# Modelling nanobody replacements against a bacterial histidine kinase

Target, a bacterial histidine kinase (possibly a single domain): MNILLVDDEKKFASMLAKRLKLRGIKVDYFFDANTAIQRVENCKNYDVAVLDVKMPGMGGIELRRKLSSIDPRMKFIFLTGHGSKNDYKTGISEASYYLPKPLKINDLIETLYVVAPQNEENKNNF

Starting nanobody, numbered sequentially along the chain: QVQLVESGGGLVQAEGSLRLSCLVSGDISDILLMGWYRQAPGKQREFVARIFSSGRTNYADSVRGRFTISKDNSKKTLYLQMGSLQPEDTAVYYCRLISDYLYWGQGTQVTVSS

Backbone model:
């Protein structure tokens, strides 16, 4: 399972990536949308993108639209800081989920396994 | 430290049944996720079934309706009940656990004869 993480809070992003790696989940993380878009445009495939909704410049909702145009099979999880209301839900329940901050890592991991392609876990990681 | 020990594999006729067990031993923190993976000769390891601490389950399409995953938290044991077995189910079956880290068992062989 290959994860793209985009969040402008540098310490949060790096610490989350480290915690996920300990659990066998590979994460590339970026602090802004443009560098993430460039990575995906350079043919790096990701199963799921974890996007902070509120970021300077391009936020997570607009970033999802751009990433989906590049790879329509990519799935999305949004991290929200305020208003965990249902008005953030999309019509694409299999493709998108919302998780509140402060983030519980176990909720993120469970959501990743719900939305990711099941056969993408075939790496030999003994 | 932490060990996952699979058992219950063996040789079985097509349409037969087996029950796999995975015993978790050692000093382990809260278990988030347990599952079964399998690897046939010359193939990549593939997902079979998983169960979350909540009791939620997922199955690969190839085994849905034939296999049932379950756990016994008091015994720290994961189970896979396999029914309607076919020759293509022949593989080494691995237990996997996620808690503070990712852990794998050493595997148990399942062989389904025609």
């Amino acid at each position: 399972m290959n994860i793209l993480l985009v969040d402008d809070e540098k310490k949060f992003a790096s610490m989350l990536a480290k915690r996920l790696k300990l659990r066998g989940i590979k994460v590339d993380y970026f602090f802004d949308a443009n560098t993430a878009i460039q990575r995906v445009e350079n043919c790096k495939n990701y199963d799921v993108a974890v996007l902070d909704v509120k970021m300077p410049g391009m936020g997570g909702i607009e970033l999802r639209r751009k990433l989906s145009s590049i790879d329509p099979r990519m799935k999305f999880i949004f991290l929200t800081g305020h208003g965990s209301k249902n008005d953030y839900k999309t019509g694409i329940s299999e493709a998108s989920y919302y998780l509140p901050k402060p983030l519980k890592i176990n909720d993120l991991i469970e959501t990743l396994y719900v939305v990711a392609p099941q056969n993408e876990e075939n790496k030999n990681n003994f | 430290q932490v060990q996952l020990v699979e058992s219950g594999g063996g040789l079985v006729q097509a349409e037969g049944s087996l029950r796999l067990s995975c015993l978790v031993s050692g000093d382990i923190s809260d278990i988030l996720l347990m599952g079964w993976y399998r690897q046939a000769p010359g193939k990549q390891r593939e997902f079979v079934a998983r169960i979350f601490s909540s009791g939620r389950t997922n199955y690969a399409d190839s085994v849905r309706g034939r296999f049932t995953i379950s756990k016994d938290n008091s015994k720290k044991t994961l189970y896979l009940q396999m029914g309607s077995l076919q020759p293509e189910d022949t593989a080494v079956y691995y237990c996997r656990l996620i808690s503070d880290y990712l852990y794998w068992g050493q595997g148990t062989q399942v062989t389904v004869s025609s």

All structures and binding outcomes here are computed predictions, not assay results.

## Round 1: F52→I and I98→E

Binder F52 in CDR2 rests against target E110 and Y113, while I98 in CDR3 touches target R23 and Y113. Swapping in isoleucine and glutamate is predicted to leave a weaker binder. No reliable pose emerges. Losing an aromatic ring or putting charge into a packed site could each be responsible.

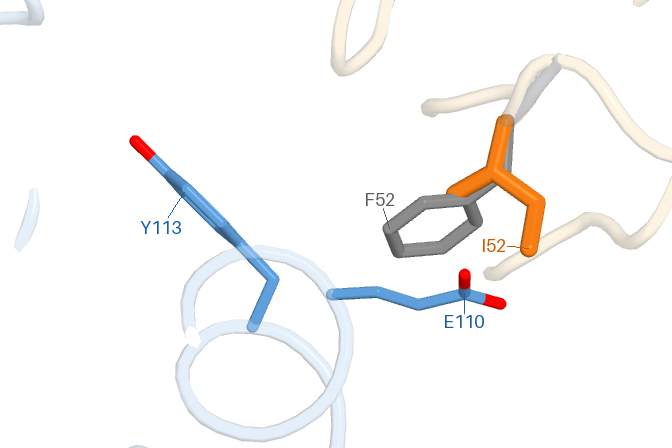
F52→I overlaid on the earlier pose near target E110 and Y113, with the old side chain gray, the new one orange and target residues blue. Here and below, any dashes link polar atoms that lie close in one sampled model; the text follows the consensus of the predictions, so the two can differ.

## Round 2: L102→I

Binder L102 in CDR3 hydrogen-bonds backbone to backbone with target L22 and packs against R23 and G24. For isoleucine, predicted binding is lower. The binding arrangement becomes uncertain. Isoleucine branches right beside the main chain, which may hinder that close backbone approach.

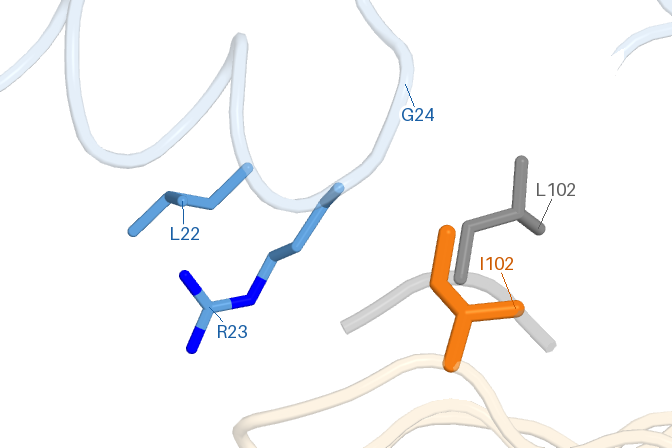
L102→I beside target L22, R23 and G24.

## Round 3: N58→Q

Binder N58 in CDR2 only grazes target Y113. Due to glutamine, the modelled interaction is reinforced. Q58 hydrogen-bonds to the Y113 backbone, probably because an extra methylene brings its amide within reach, and framework W104 picks up target E121. This becomes the running best.

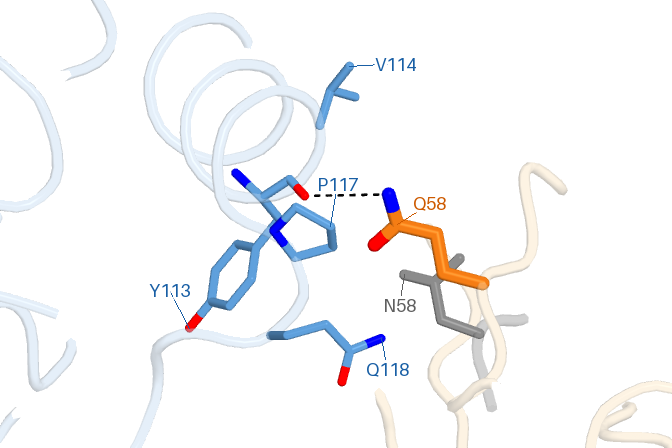
N58→Q near target Y113, V114, P117 and Q118.

## Round 4: L33→F and F52→R

Binder L33 in CDR1 leans on target Y113, as does F52, which also touches E110. Swapping in this pair is expected to leave a much weaker binder. It has no dependable pose. Added bulk at 33 or charge at 52 might disturb packing around the tyrosine, but their effects cannot be separated.

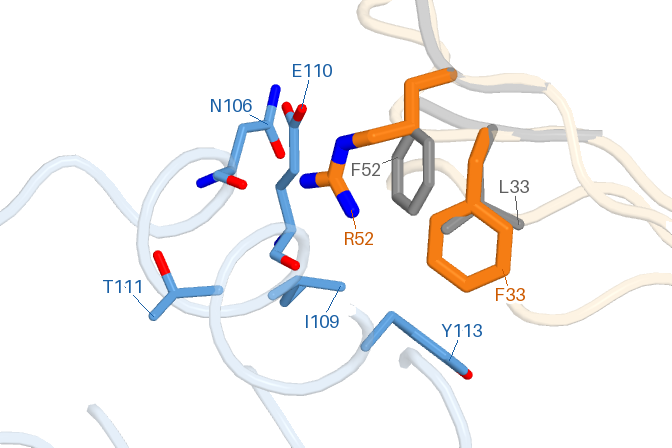
L33→F and F52→R overlaid on the earlier pose, with target N106, I109, E110, T111 and Y113.

## Round 5: F52→L and D100→V

Binder F52 lies against target E110 and Y113, and D100 in CDR3 brushes target L22 and R23. For this pair, computed binding is far lower. No convincing pose forms. The missing ring is one suspect, and the missing negative charge near R23 is another.

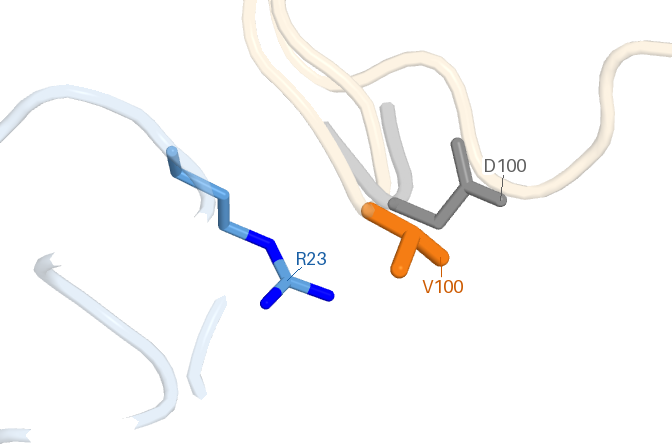
D100→V overlaid on the earlier pose beside target R23.

## Round 6: L32→A

Binder L32 in CDR1 packs against target N106 and I109. Due to alanine, the predicted interaction is strengthened. A32 touches the same residues, although binder W104 loses target E121. A methyl group seems sufficient here and may let the loop settle more comfortably against the helix. The running best now carries A32 and Q58.

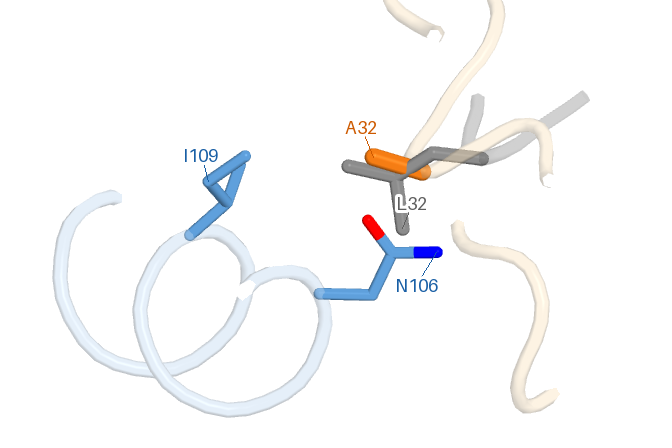
L32→A against target N106 and I109.

## Round 7: L33→I

Binder L33 contacts target Y113. Swapping in isoleucine is predicted to leave an about equally good binder. I33 keeps Y113 and also reaches target I109, suggesting that either aliphatic shape fits. The running best keeps leucine.

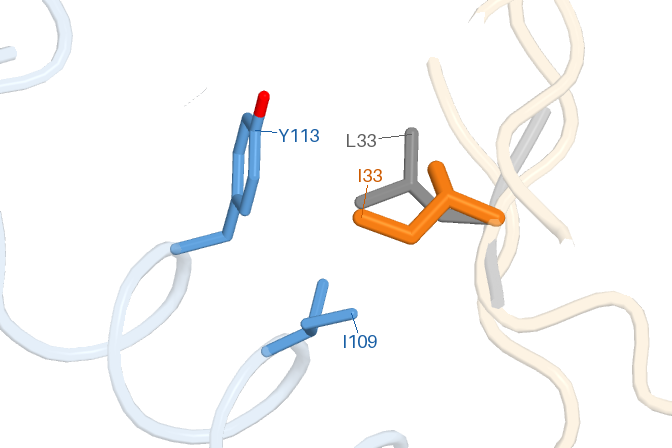
L33→I beside target I109 and Y113.

## Round 8: S99→R and L102→K

In CDR3, binder S99 hydrogen-bonds through its backbone to target R23, while L102 bonds to the L22 backbone and touches R23. For these replacements, modelled binding is much lower. The pose is unresolved. Adding positive charges beside a target arginine plausibly causes repulsion, though neither replacement is tested alone.

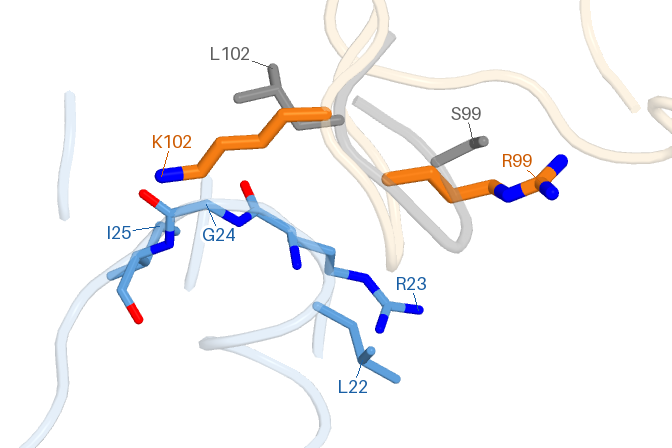
S99→R and L102→K overlaid on the earlier pose, with target L22, R23, G24 and I25.

## Round 9: I98→V and D100→N

Binder I98 touches both target R23 and Y113, while D100 lightly contacts L22 and R23. Due to these replacements, the computed interaction is severely undermined. No trustworthy pose results. Both look conservative, but valine shortens a bridging side chain and asparagine removes a charge near R23, and either could matter.

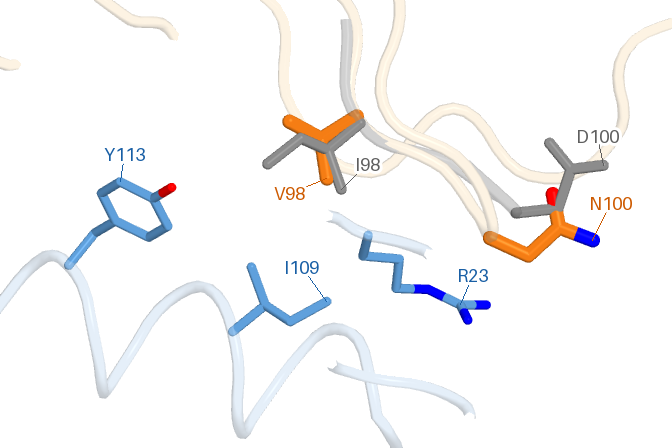
I98→V and D100→N overlaid on the earlier pose, with target R23, I109 and Y113.

## Round 10: L102→H

Binder L102 holds the backbone of target L22 and rests on R23. Swapping in histidine is expected to leave a far weaker binder. The nanobody adopts a different pose, with H102 hydrogen-bonding to target Q118 and the Y113 backbone and packing against Q118 and N122. The ring may fit the original site poorly, and the new bonds apparently do not compensate.

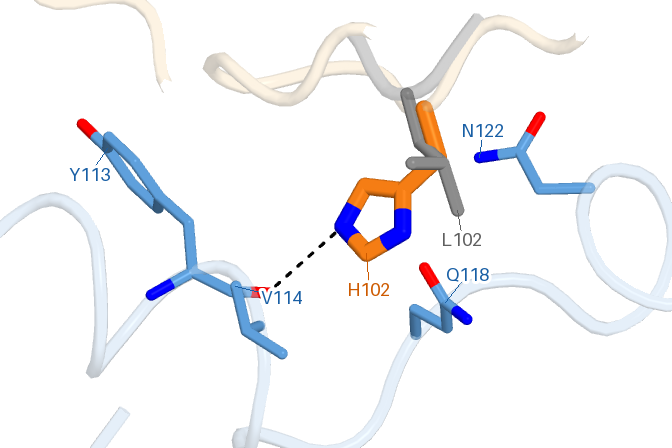
L102→H near target Y113, V114, Q118 and N122, with the old binder overlaid on the new pose.

## Round 11: I98→L

Binder I98 spans target R23 and Y113. For leucine, predicted binding is sharply lower. L98 keeps R23 but loses Y113, and binder L102 loses both its L22 backbone bond and its R23 contact, although D100 gains a salt bridge with R23. Isoleucine's particular shape probably helps position the whole loop.

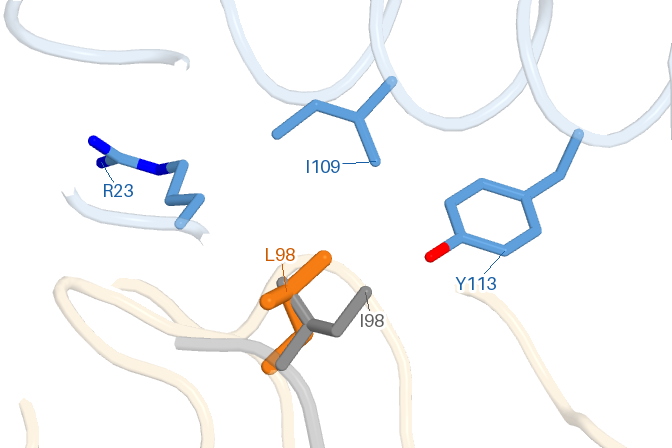
I98→L among target R23, I109 and Y113.

## Round 12: Q58→N and Y101→G

Binder Q58 bonds to the backbone of target Y113, and Y101 in CDR3 packs against target L22. Due to this pair, the modelled interaction is undermined. Both new residues only skim the target. Binder Y37 and R50 gain polar contacts with target E121, but R56 loses its salt bridge to E110. The reversal at 58 fits round 3, leaving glycine's share unclear.

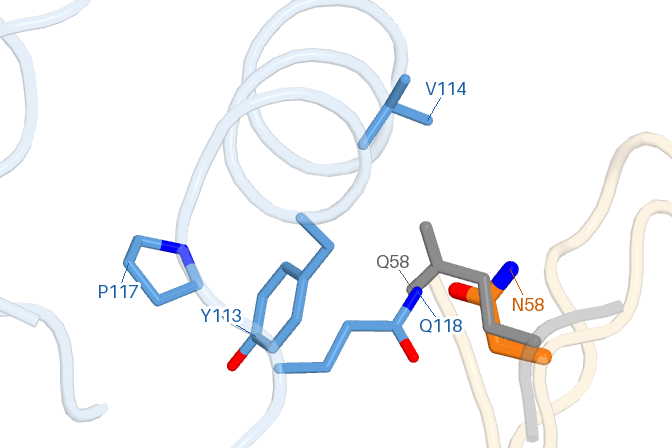
Q58→N near target Y113, V114, P117 and Q118.

## Round 13: R50→F

Binder R50 in CDR2 lies against target Y113. Swapping in phenylalanine is predicted to leave a much weaker binder. It finds no clear pose. Arginine's reach and positive charge may suit the tyrosine in a way a rigid, neutral ring cannot.

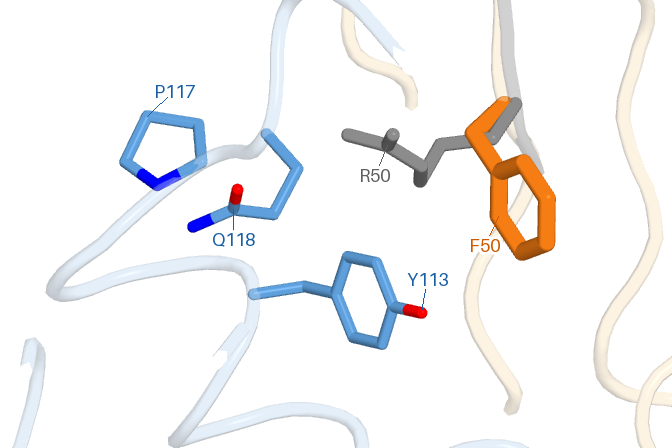
R50→F overlaid on the earlier pose, with target Y113, P117 and Q118.

## Round 14: D30→N

Binder D30 in CDR1 hydrogen-bonds to target N106 through its side chain and backbone. For asparagine, computed binding is essentially steady. N30 keeps only the side-chain bond, while binder D100 gains a salt bridge with target R23 and W104 touches target E121. The charge at 30 appears dispensable, and the running best is unchanged.

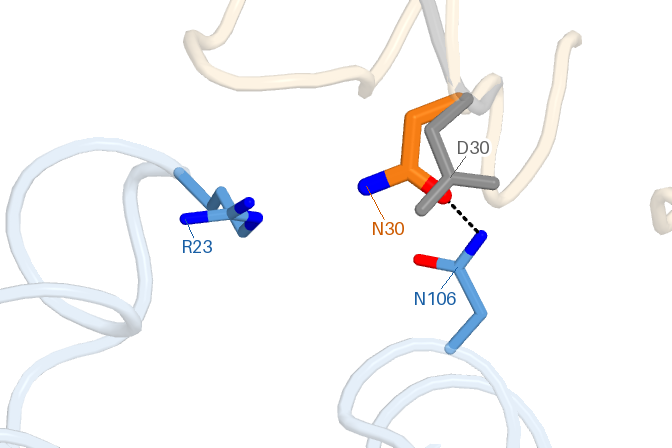
D30→N with target R23 and N106.

## Round 15: R50→E

Binder R50 packs against target Y113. Due to glutamate, the predicted interaction is greatly weakened. E50 hydrogen-bonds to target Q118 instead. Binder F47 gains target K123, but E46 approaches the like-charged target E120 and R56 loses its E110 salt bridge. Together with round 13, this suggests that arginine helps seat the binder over Y113.

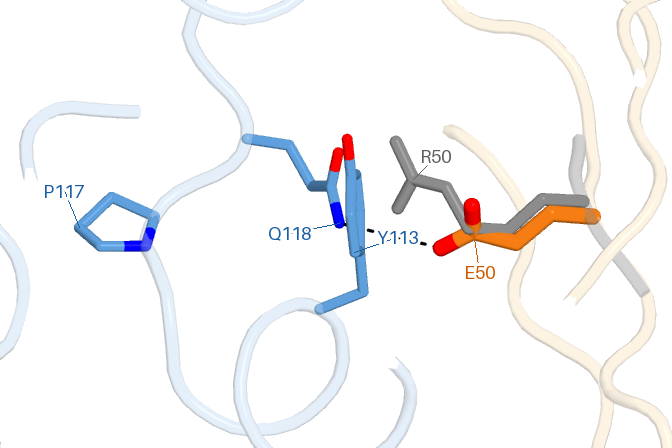
R50→E near target Y113, P117 and Q118.

## Round 16: Q58→N and L102→I

Binder Q58 bonds to the backbone of target Y113, while L102 bonds to that of L22 and touches R23. Swapping in this pair is expected to leave a far weaker binder. N58 merely brushes Y113, and I102 keeps R23 but loses the backbone bond. Rounds 2 and 3 suggest that both replacements contribute.

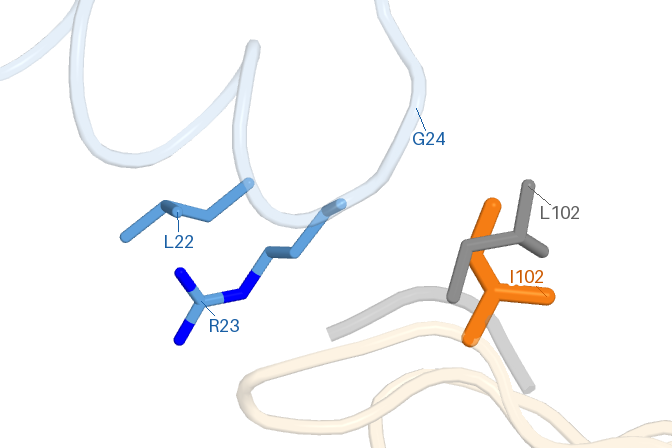
L102→I beside target L22, R23 and G24.

## Round 17: D30→N and T57→I

Binder D30 hydrogen-bonds to target N106, whereas T57 in CDR2 has no persistent target contact. For this pair, modelled binding is higher. N30 keeps its side-chain bond and I57 still makes no lasting contact. Since D30→N alone was neutral, I57 seems to matter, by itself or with N30, but the contacts do not explain why. Both enter the running best.

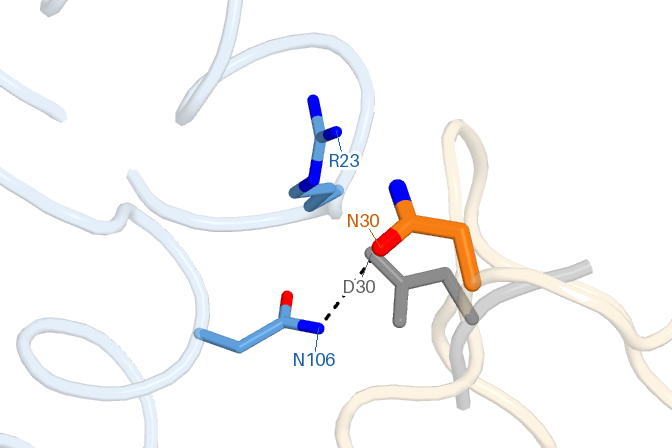
D30→N with target R23 and N106.

## Round 18: I28→V and L102→D

Binder I28 in CDR1 has no consistent target contact, while L102 bonds to the backbone of target L22 and touches R23 and F126. Due to these replacements, the predicted interaction is largely undisturbed. V28 stays uninvolved, and D102 preserves the backbone bond while packing against R23 and G24. Framework R45 and F47 gain target F126 and Q118, respectively. Aspartate branches where leucine does, so shape may matter more than hydrophobicity. Neither replacement is kept.

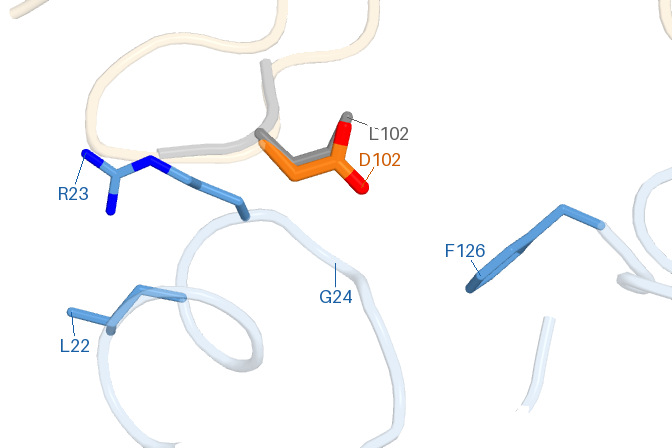
L102→D among target L22, R23, G24 and F126.

## What this target wants from a binder

The overall best comes from round 17 and carries D30→N, L32→A, T57→I and N58→Q. It is predicted to bind far better than the starting nanobody, with moderate confidence in the modelled interface.

Final sequence: QVQLVESGGGLVQAEGSLRLSCLVSGDISNIALMGWYRQAPGKQREFVARIFSSGRIQYADSVRGRFTISKDNSKKTLYLQMGSLQPEDTAVYYCRLISDYLYWGQGTQVTVSS

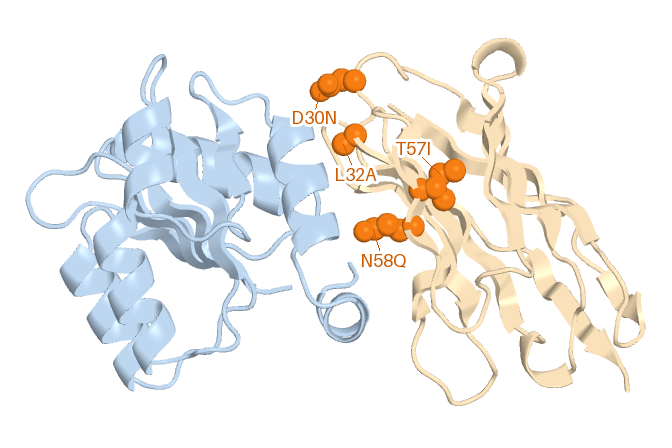
The final complex, with the target pale blue, the binder pale orange and side chains that differ from the start as orange spheres.

The predictions favor surrounding target Y113 with binder arginine at 50, leucine or isoleucine at 33, isoleucine at 98 and a glutamine at 58 that reaches its backbone. Binder R96 hydrogen-bonds to the same tyrosine. F52 looks worth keeping, although it was only replaced in pairs.

Along that helix, the models favor a small residue at binder position 32 and accept aspartate or asparagine at 30, facing target N106. Binder S54 and R56 supply polar partners for target E110. Isoleucine at 57 is favored alongside N30, for unclear reasons.

At target L22 and R23, the favored CDR3 keeps backbone hydrogen bonds from positions 99 and 102, an acidic D100 and Y101 packed against L22. Position 102 appears to accept leucine or aspartate. The predictions argue against isoleucine or histidine there, leucine at 98, phenylalanine or glutamate at 50 and, more tentatively, added positive charge beside target R23.